Sequence Changes in a Minibinder for a Putative Lumazine-Binding Protein

The starting design was an 87-residue helical minibinder that met its target, a putative lumazine-binding protein from Burkholderiales, through its N-terminal loop and second helix. All structures and binding effects described here were computed, not measured.

Target sequence: MSFNKNINSIADYEEVKTVIEKGYLKGAIEGNFDLVMTTFHPDATMYGYSEGSLTSGSIRNLADYIEQFGPSKNMTTRIDVLSMTPTTATVRIELENAACGKNYTDYHQLIKLDGKWKVVSKLFHMYD

Starting binder: FGRIVLRTPEAAREALRELEEVAATSLGSLSPEELEKILRLLRYAYRQALRNLGSEEGRRFREIAARAARLAVIFAGSPERARRILN

Co-folded model of the target and the binder:
């Protein structure tokens, strides 16, 4: 209802997008895992199928991805904030031309922790 | 960001088989960017195999390390350059 709309301003939506853009996405494009982790809670998880196998567990699996495939220097992205509350957010990210040569759709769940947005869960779909 | 990382012997062997085919058919037509990606993949497969030589699958990882090193020589163009890349 209107109470929820009054709590989440345009600036709140932009803050969530910025956290993802400047950490996760910029870090992936540059091949900088430390920068990627600025978006994520240290205990964050990731799940998704990769060529028929389930990837599951710690978000730190992205370190191995970056070591193996390097920077996603030609990747393009789009961020859509699907829903927000004062302390939670659900975001969809489209990623084209990642380092491994694949396209993805990500769903990220975020929590506001000590005034800062952090991703606690990444779900992904790998195309092709 | 979720493609299979080559942690298992099966995944590594399949990737190496594909690169052996590339070496046999396409080596001279690879762009510098493609070569960089191949050498990075070979370095990852080599280092991952060495990390697992003591595992129950150590013999399989030893085979993978040897194959990755041989391919690195082919793609890098010399044993000395391959050694630098793999280390």

Binder F1 sat among target Y24, A28, Y65, M75 and L95, and the loop that followed ran past target S50, E51, D64 and Q68. The binder's second helix lay against target residues E67 to G70. Each variant was made from the best design so far, termed the parent sequence. All mutations refer to the binder.

1. R7→K was combined with E14→A. Loop residue R7 had hydrogen-bonded to target N61 and formed a salt bridge with target D64, while E14, in the first helix, had no steady contact. Computationally, the variant bound unfavorably compared with the parent sequence. It could not be placed reliably on the target, and neither mutation could be singled out.

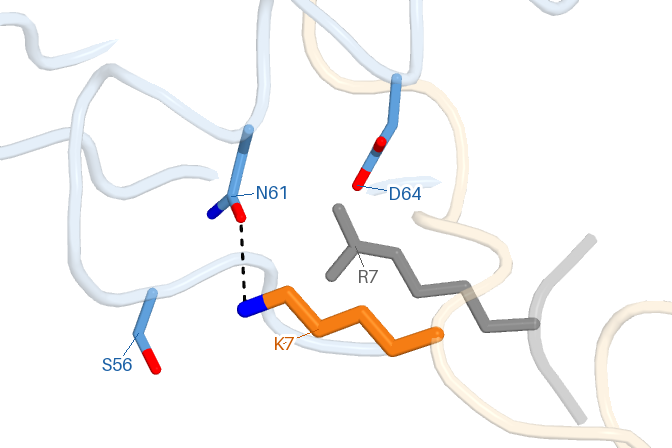
R7→K beside target S56, N61 and D64, with the old side chain gray, the new one orange and target residues blue. Only one of the repeated predictions is pictured each time, with dashes for its possible hydrogen bonds; the text follows the consensus of the predictions, so the two can differ.

2. R7→K was next paired with R51→M, altering the residues that formed salt bridges with target D64 and E67, respectively. The pair produced weaker predicted binding. The binding mode was uncertain; methionine cannot pair with a carboxylate, which may have contributed.

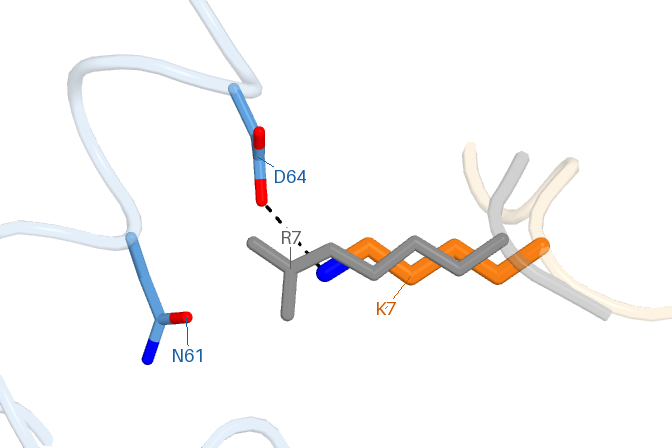
R7→K near target N61 and D64.

3. L42→A shortened a second-helix residue with no steady target contact. It amounted to a downgrade in predicted binding. No dependable pose emerged, and the interface offered no explanation, although the leucine may have supported the binder's own fold.

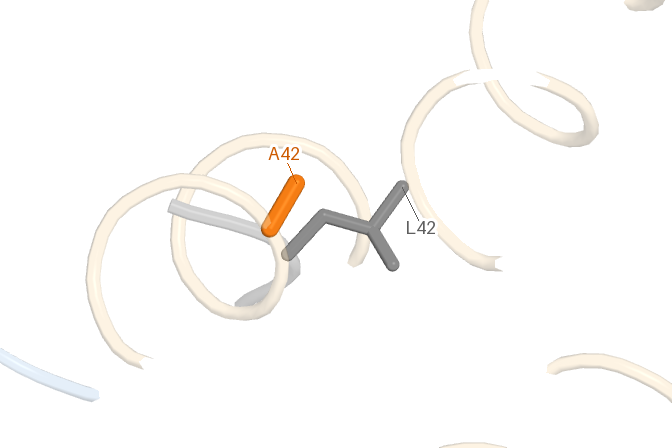
L42→A, with no target residue close enough to draw.

4. A11→G removed a methyl group from the first helix, away from the interface. With it in the sequence, predicted affinity was lower. The complex was poorly defined, possibly because glycine tends to destabilize helices.

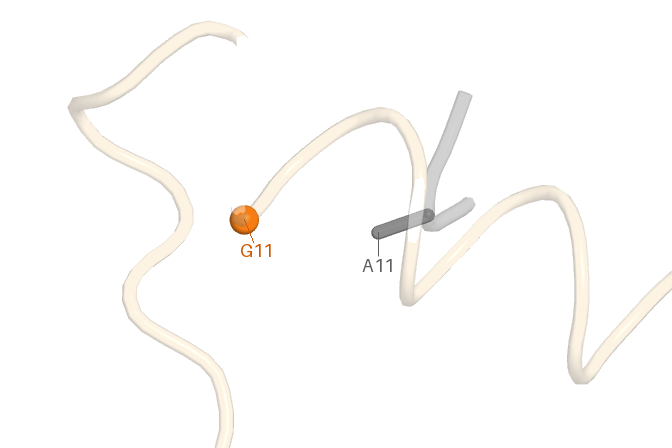
A11→G laid onto the earlier design's pose, with no target residue nearby.

5. R7→K, at the contact with target N61 and D64, was joined by A12→L at a first-helix position without target contacts. This variant was probably a far stronger binder, and it became the parent sequence. K7 kept the salt bridge to D64 but not the bond to N61. Binder F1 gained backbone hydrogen bonds to target Y24 and D106 and side-chain contact with target Y104. Since R7→K had also appeared in two poorer variants, L12 may have helped from within the fold, but it was never tested alone.

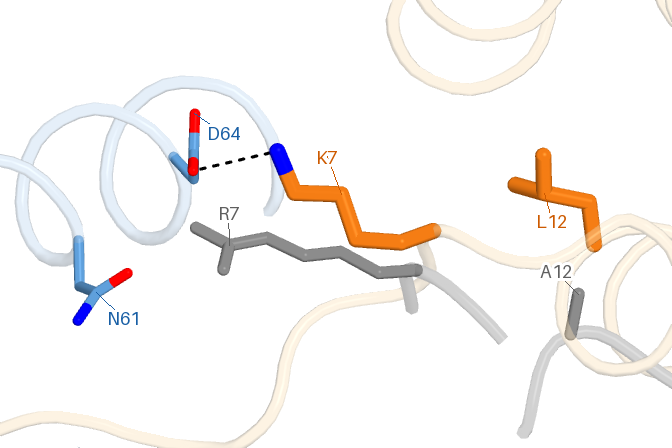
R7→K and A12→L, with target N61 and D64.

6. R3→N was made together with R40→K. Loop residue R3 had paired with target E51 and lain against target Y65, F69, C100 and M126; R40, in the second helix, had rested on target Q68, F69 and G70. In the calculations, the variant bound very unfavorably relative to its parent. N3 hydrogen-bonded instead to target Y104 and the Y49 backbone, K40 only grazed the surface, and the loop lost backbone bonds to target Y24, S50 and Y104. Either mutation could have been responsible.

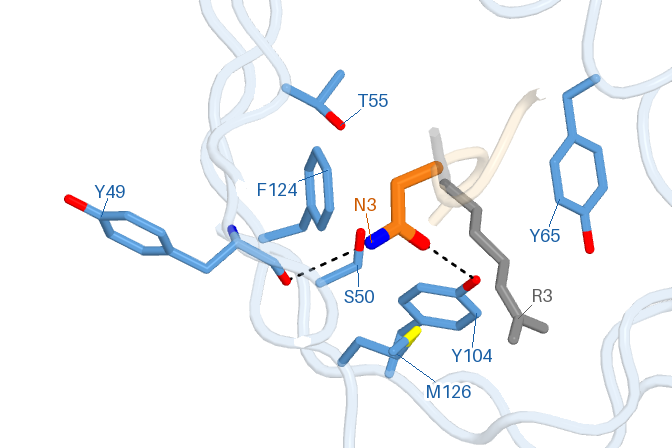
R3→N among target Y49, S50, Y65, Y104 and F124.

7. I4→P replaced a loop residue that had touched target S53 and made a backbone hydrogen bond to target S50. The result was tighter predicted binding, and the mutation was carried forward. P4 merely brushed target S50, S53 and T55, but binder G2 now bonded to S50. Proline restricts backbone rotation and may have held the loop in a suitable shape.

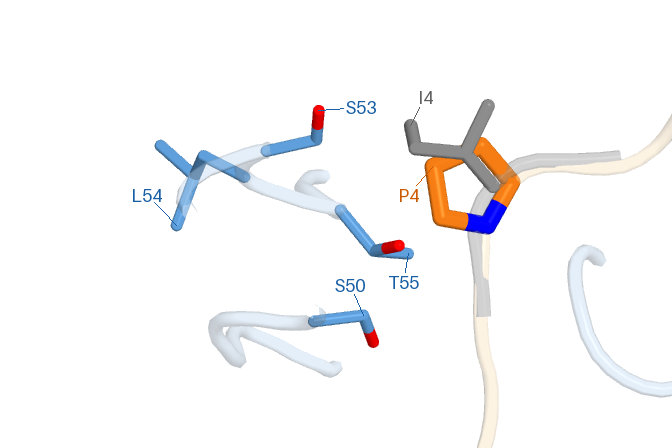
I4→P beside target S50, S53, L54 and T55.

8. F1→L and R3→F changed both the ring enclosed by target Y24, A28, L62, Y65, L95 and Y104 and the arginine paired with target E51. Together they were a large downgrade in modelled binding. L1 kept its backbone bonds but lost side-chain contact with Y24, A28 and L62. F3 retained the arginine's neighbors without its salt bridge. Poorer pocket filling and the missing charge were both plausible causes.

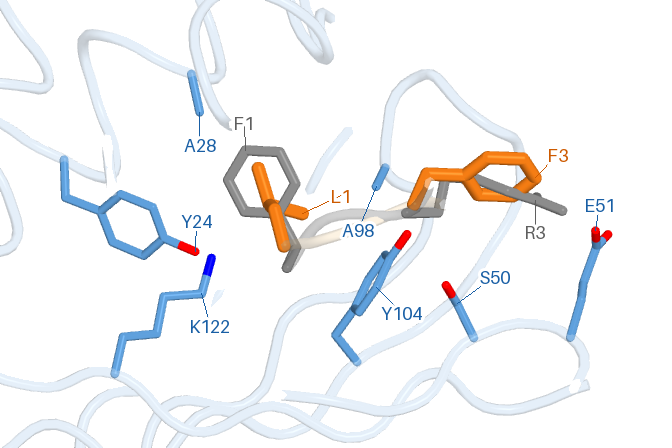
F1→L and R3→F, with target Y24, A28, E51 and Y104.

9. R67→E and R70→A removed positive charge from the third helix, where neither residue steadily touched the target. With both in place, predicted affinity was essentially unchanged, and the parent was kept. The new residues also made no steady contact, suggesting that charge here mattered little.

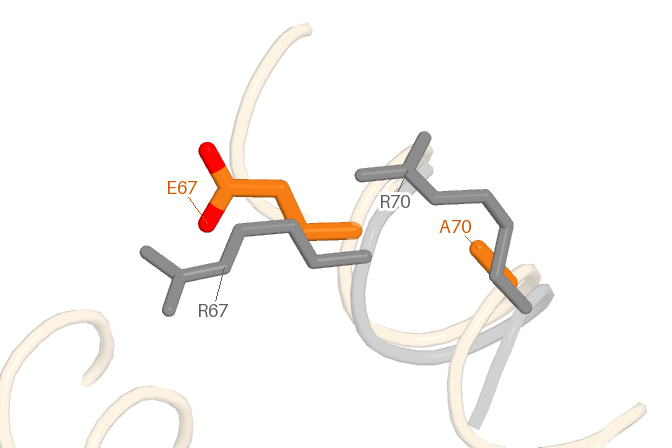
R67→E and R70→A, with no target residue within drawing range.

10. L6→H altered a loop residue that had leaned on target Q68 and hydrogen-bonded to it through the backbone. The variant was probably a much weaker binder than the parent sequence. Its position on the target was unresolved. A polar ring may have been a poor substitute for leucine in seating the loop.

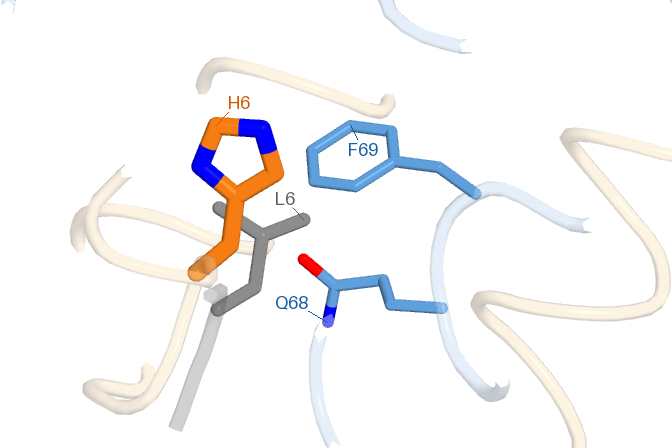
L6→H near target Q68 and F69.

11. V5→S replaced a loop valine that had lain against target D64 and Q68. Computationally, this binder compared unfavorably with the parent. S5 gained a hydrogen bond to D64 but left Q68. The backbone bond from binder L6 to Q68 also disappeared, as did a salt bridge between binder E36 and target K73. The new bond apparently did not compensate for valine's nonpolar bulk.

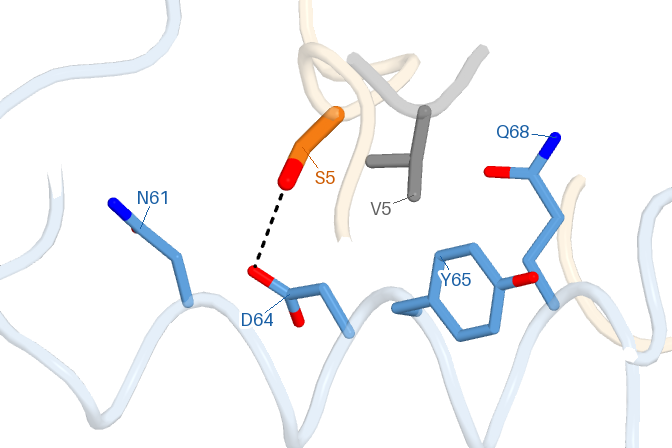
V5→S with target N61, D64, Y65 and Q68.

12. F1→Y added a hydroxyl to the ring in the pocket lined by target Y24, Y65, L95 and Y104. It left predicted binding about the same and was not adopted. Y1 preserved the ring contacts and reached target A98, although the backbone bond to Y24 was absent. The pocket seemed to accept either aromatic residue.

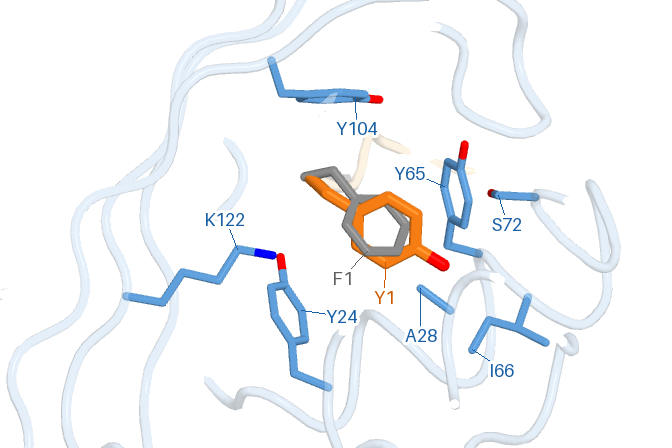
F1→Y among target Y24, A28, Y65, Y104 and K122.

13. L41→I and R51→M both fell in the second helix, where L41 had only skimmed target Q68 and R51 had paired with target E67. The combination was a severe downgrade in predicted binding. I41 remained marginal and M51 made no steady contact, although binder R47 took over the salt bridge to E67. That substitute may have been inadequate, or the β-branched isoleucine may have disturbed the helix.

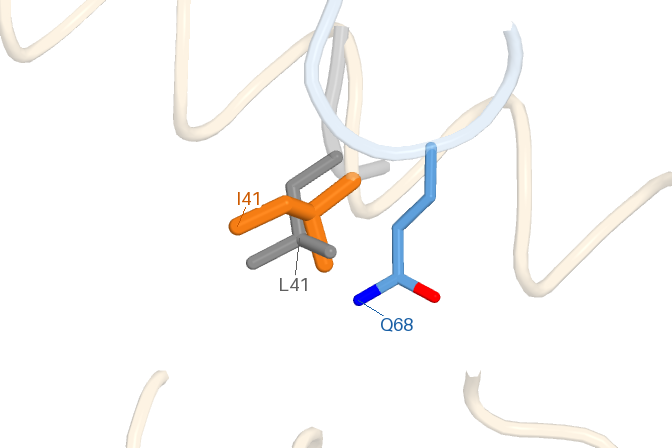
L41→I beside target Q68.

14. R3→Q and L6→K changed the loop residues that had engaged target E51 and Q68, respectively. Once they were introduced, predicted affinity was much lower. Q3 touched only target S50, K6 had no lasting contact, and binder G2 lost its bond to S50. The loop appeared to have shifted, though the two effects could not be separated.

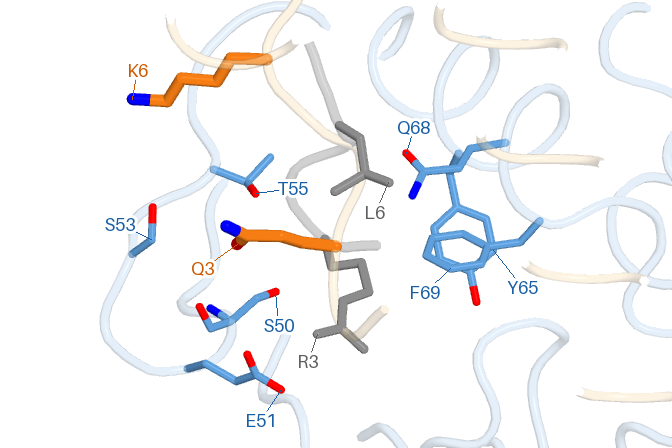
R3→Q and L6→K, with target S50, E51, Y65, Q68 and F69.

15. R3→I, at the salt bridge with target E51, was accompanied by E33→Q, a second-helix change outside the interface. The variant was probably a far weaker binder than its parent. I3 lay against target S50, T55 and F124 and bonded to target Y104 through its backbone, while binder G2 lost its bonds to S50 and Y104. Q33 stayed clear of the target, making loss of the arginine the likelier, though unproven, cause.

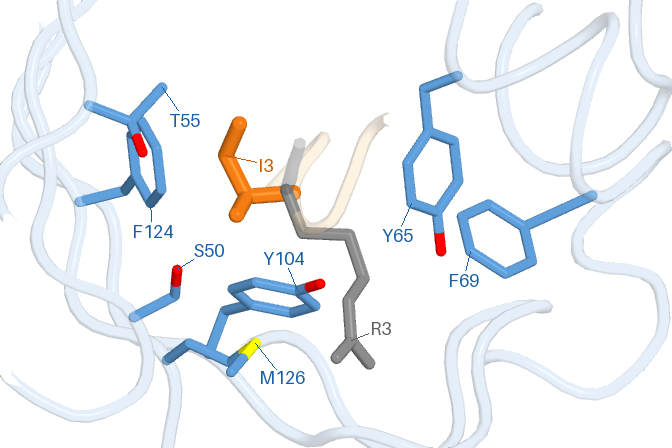
R3→I among target S50, T55, Y104 and F124.

16. L6→Q placed an amide where leucine had rested against target Q68. In the model, the variant bound much less favorably than the parent sequence. No trustworthy arrangement was found. Together with the histidine result, this suggested that the position needed nonpolar character.

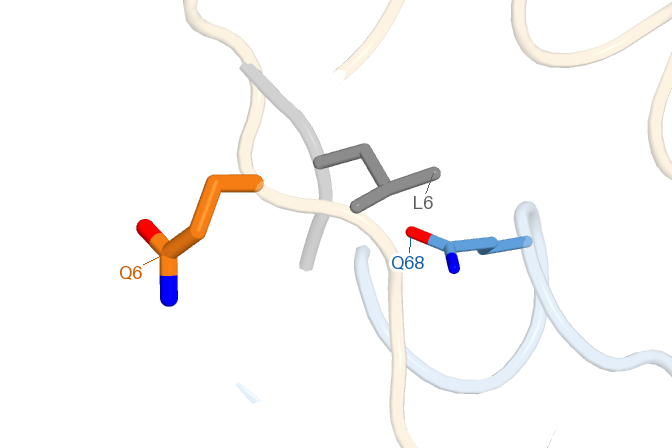
L6→Q laid onto the earlier design's pose, beside target Q68.

17. F1→A removed the ring from the target's pocket, and Y44→F removed the hydroxyl from a second-helix residue lying against target E67 and Q68. They produced far weaker predicted binding. The binder could not be positioned with confidence. An emptied pocket seemed the more probable cause, but Y44→F was not examined separately.

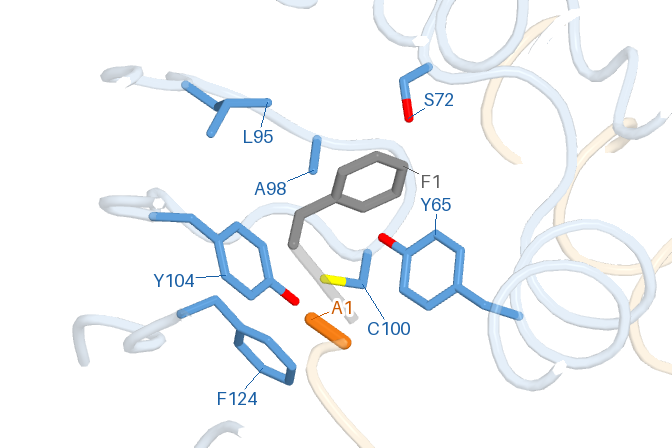
F1→A laid onto the earlier design's pose, among target Y65, L95, A98 and Y104.

18. P4→F and L6→P replaced the proline loosely adjoining target S50, S53 and T55 and the leucine bonded to target Q68. They represented a large downgrade in computed binding. F4 lay against target D64, Y65, Q68 and F69, P6 made no steady contact, and backbone bonds from binder F1 and G2 to target Y24, S50 and Y104 were lost. The bulky ring or the relocated proline may have forced the loop out of register.

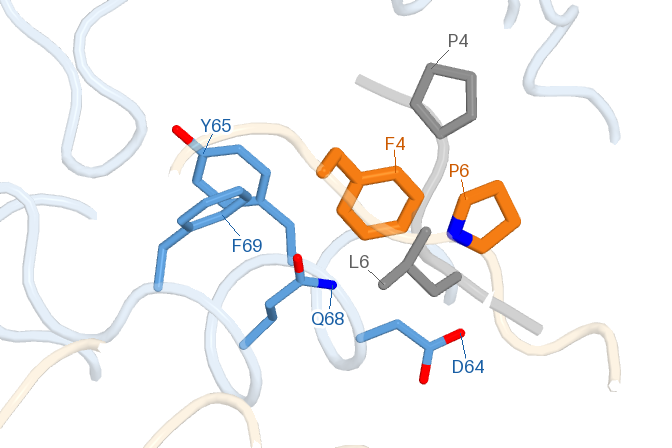
P4→F and L6→P, with the old binder laid onto the new pose beside target D64, Y65, Q68 and F69.

The best design was variant 7, carrying I4→P, R7→K and A12→L. Its interface was modelled with confidence, and it was predicted to bind far better than the starting design.

Final binder: FGRPVLKTPEALREALRELEEVAATSLGSLSPEELEKILRLLRYAYRQALRNLGSEEGRRFREIAARAARLAVIFAGSPERARRILN

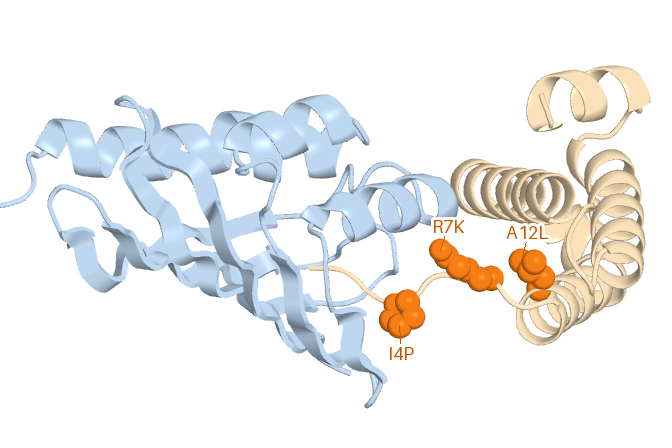
The final complex, with the target pale blue, the binder pale orange and the side chains that differ from the start as orange spheres.

The predictions favored an interface carried by the binder's N-terminal loop. Position 1 suited an aromatic ring, phenylalanine or tyrosine, in the pocket around target Y24, Y65 and L95, followed by G2 bonding to target S50 and Y104. Arginine at position 3 offered both a charge for target E51 and a long chain for Y65 and F69; every variant lacking it fared much worse, though each carried another mutation. Proline was preferred to isoleucine at position 4, nonpolar valine and leucine at positions 5 and 6 suited target Q68, and lysine at position 7, alongside L12, supplied a positive charge for target D64.

In the second helix, the favored design retained E36, R40, Y44 and R51 against target K73, F69, Q68 and E67, respectively, although none was tested alone. The predictions argued against polar residues at binder positions 5 and 6, against trimming A11 or L42 and, less directly, against shrinking position 1 or removing the charge at position 3.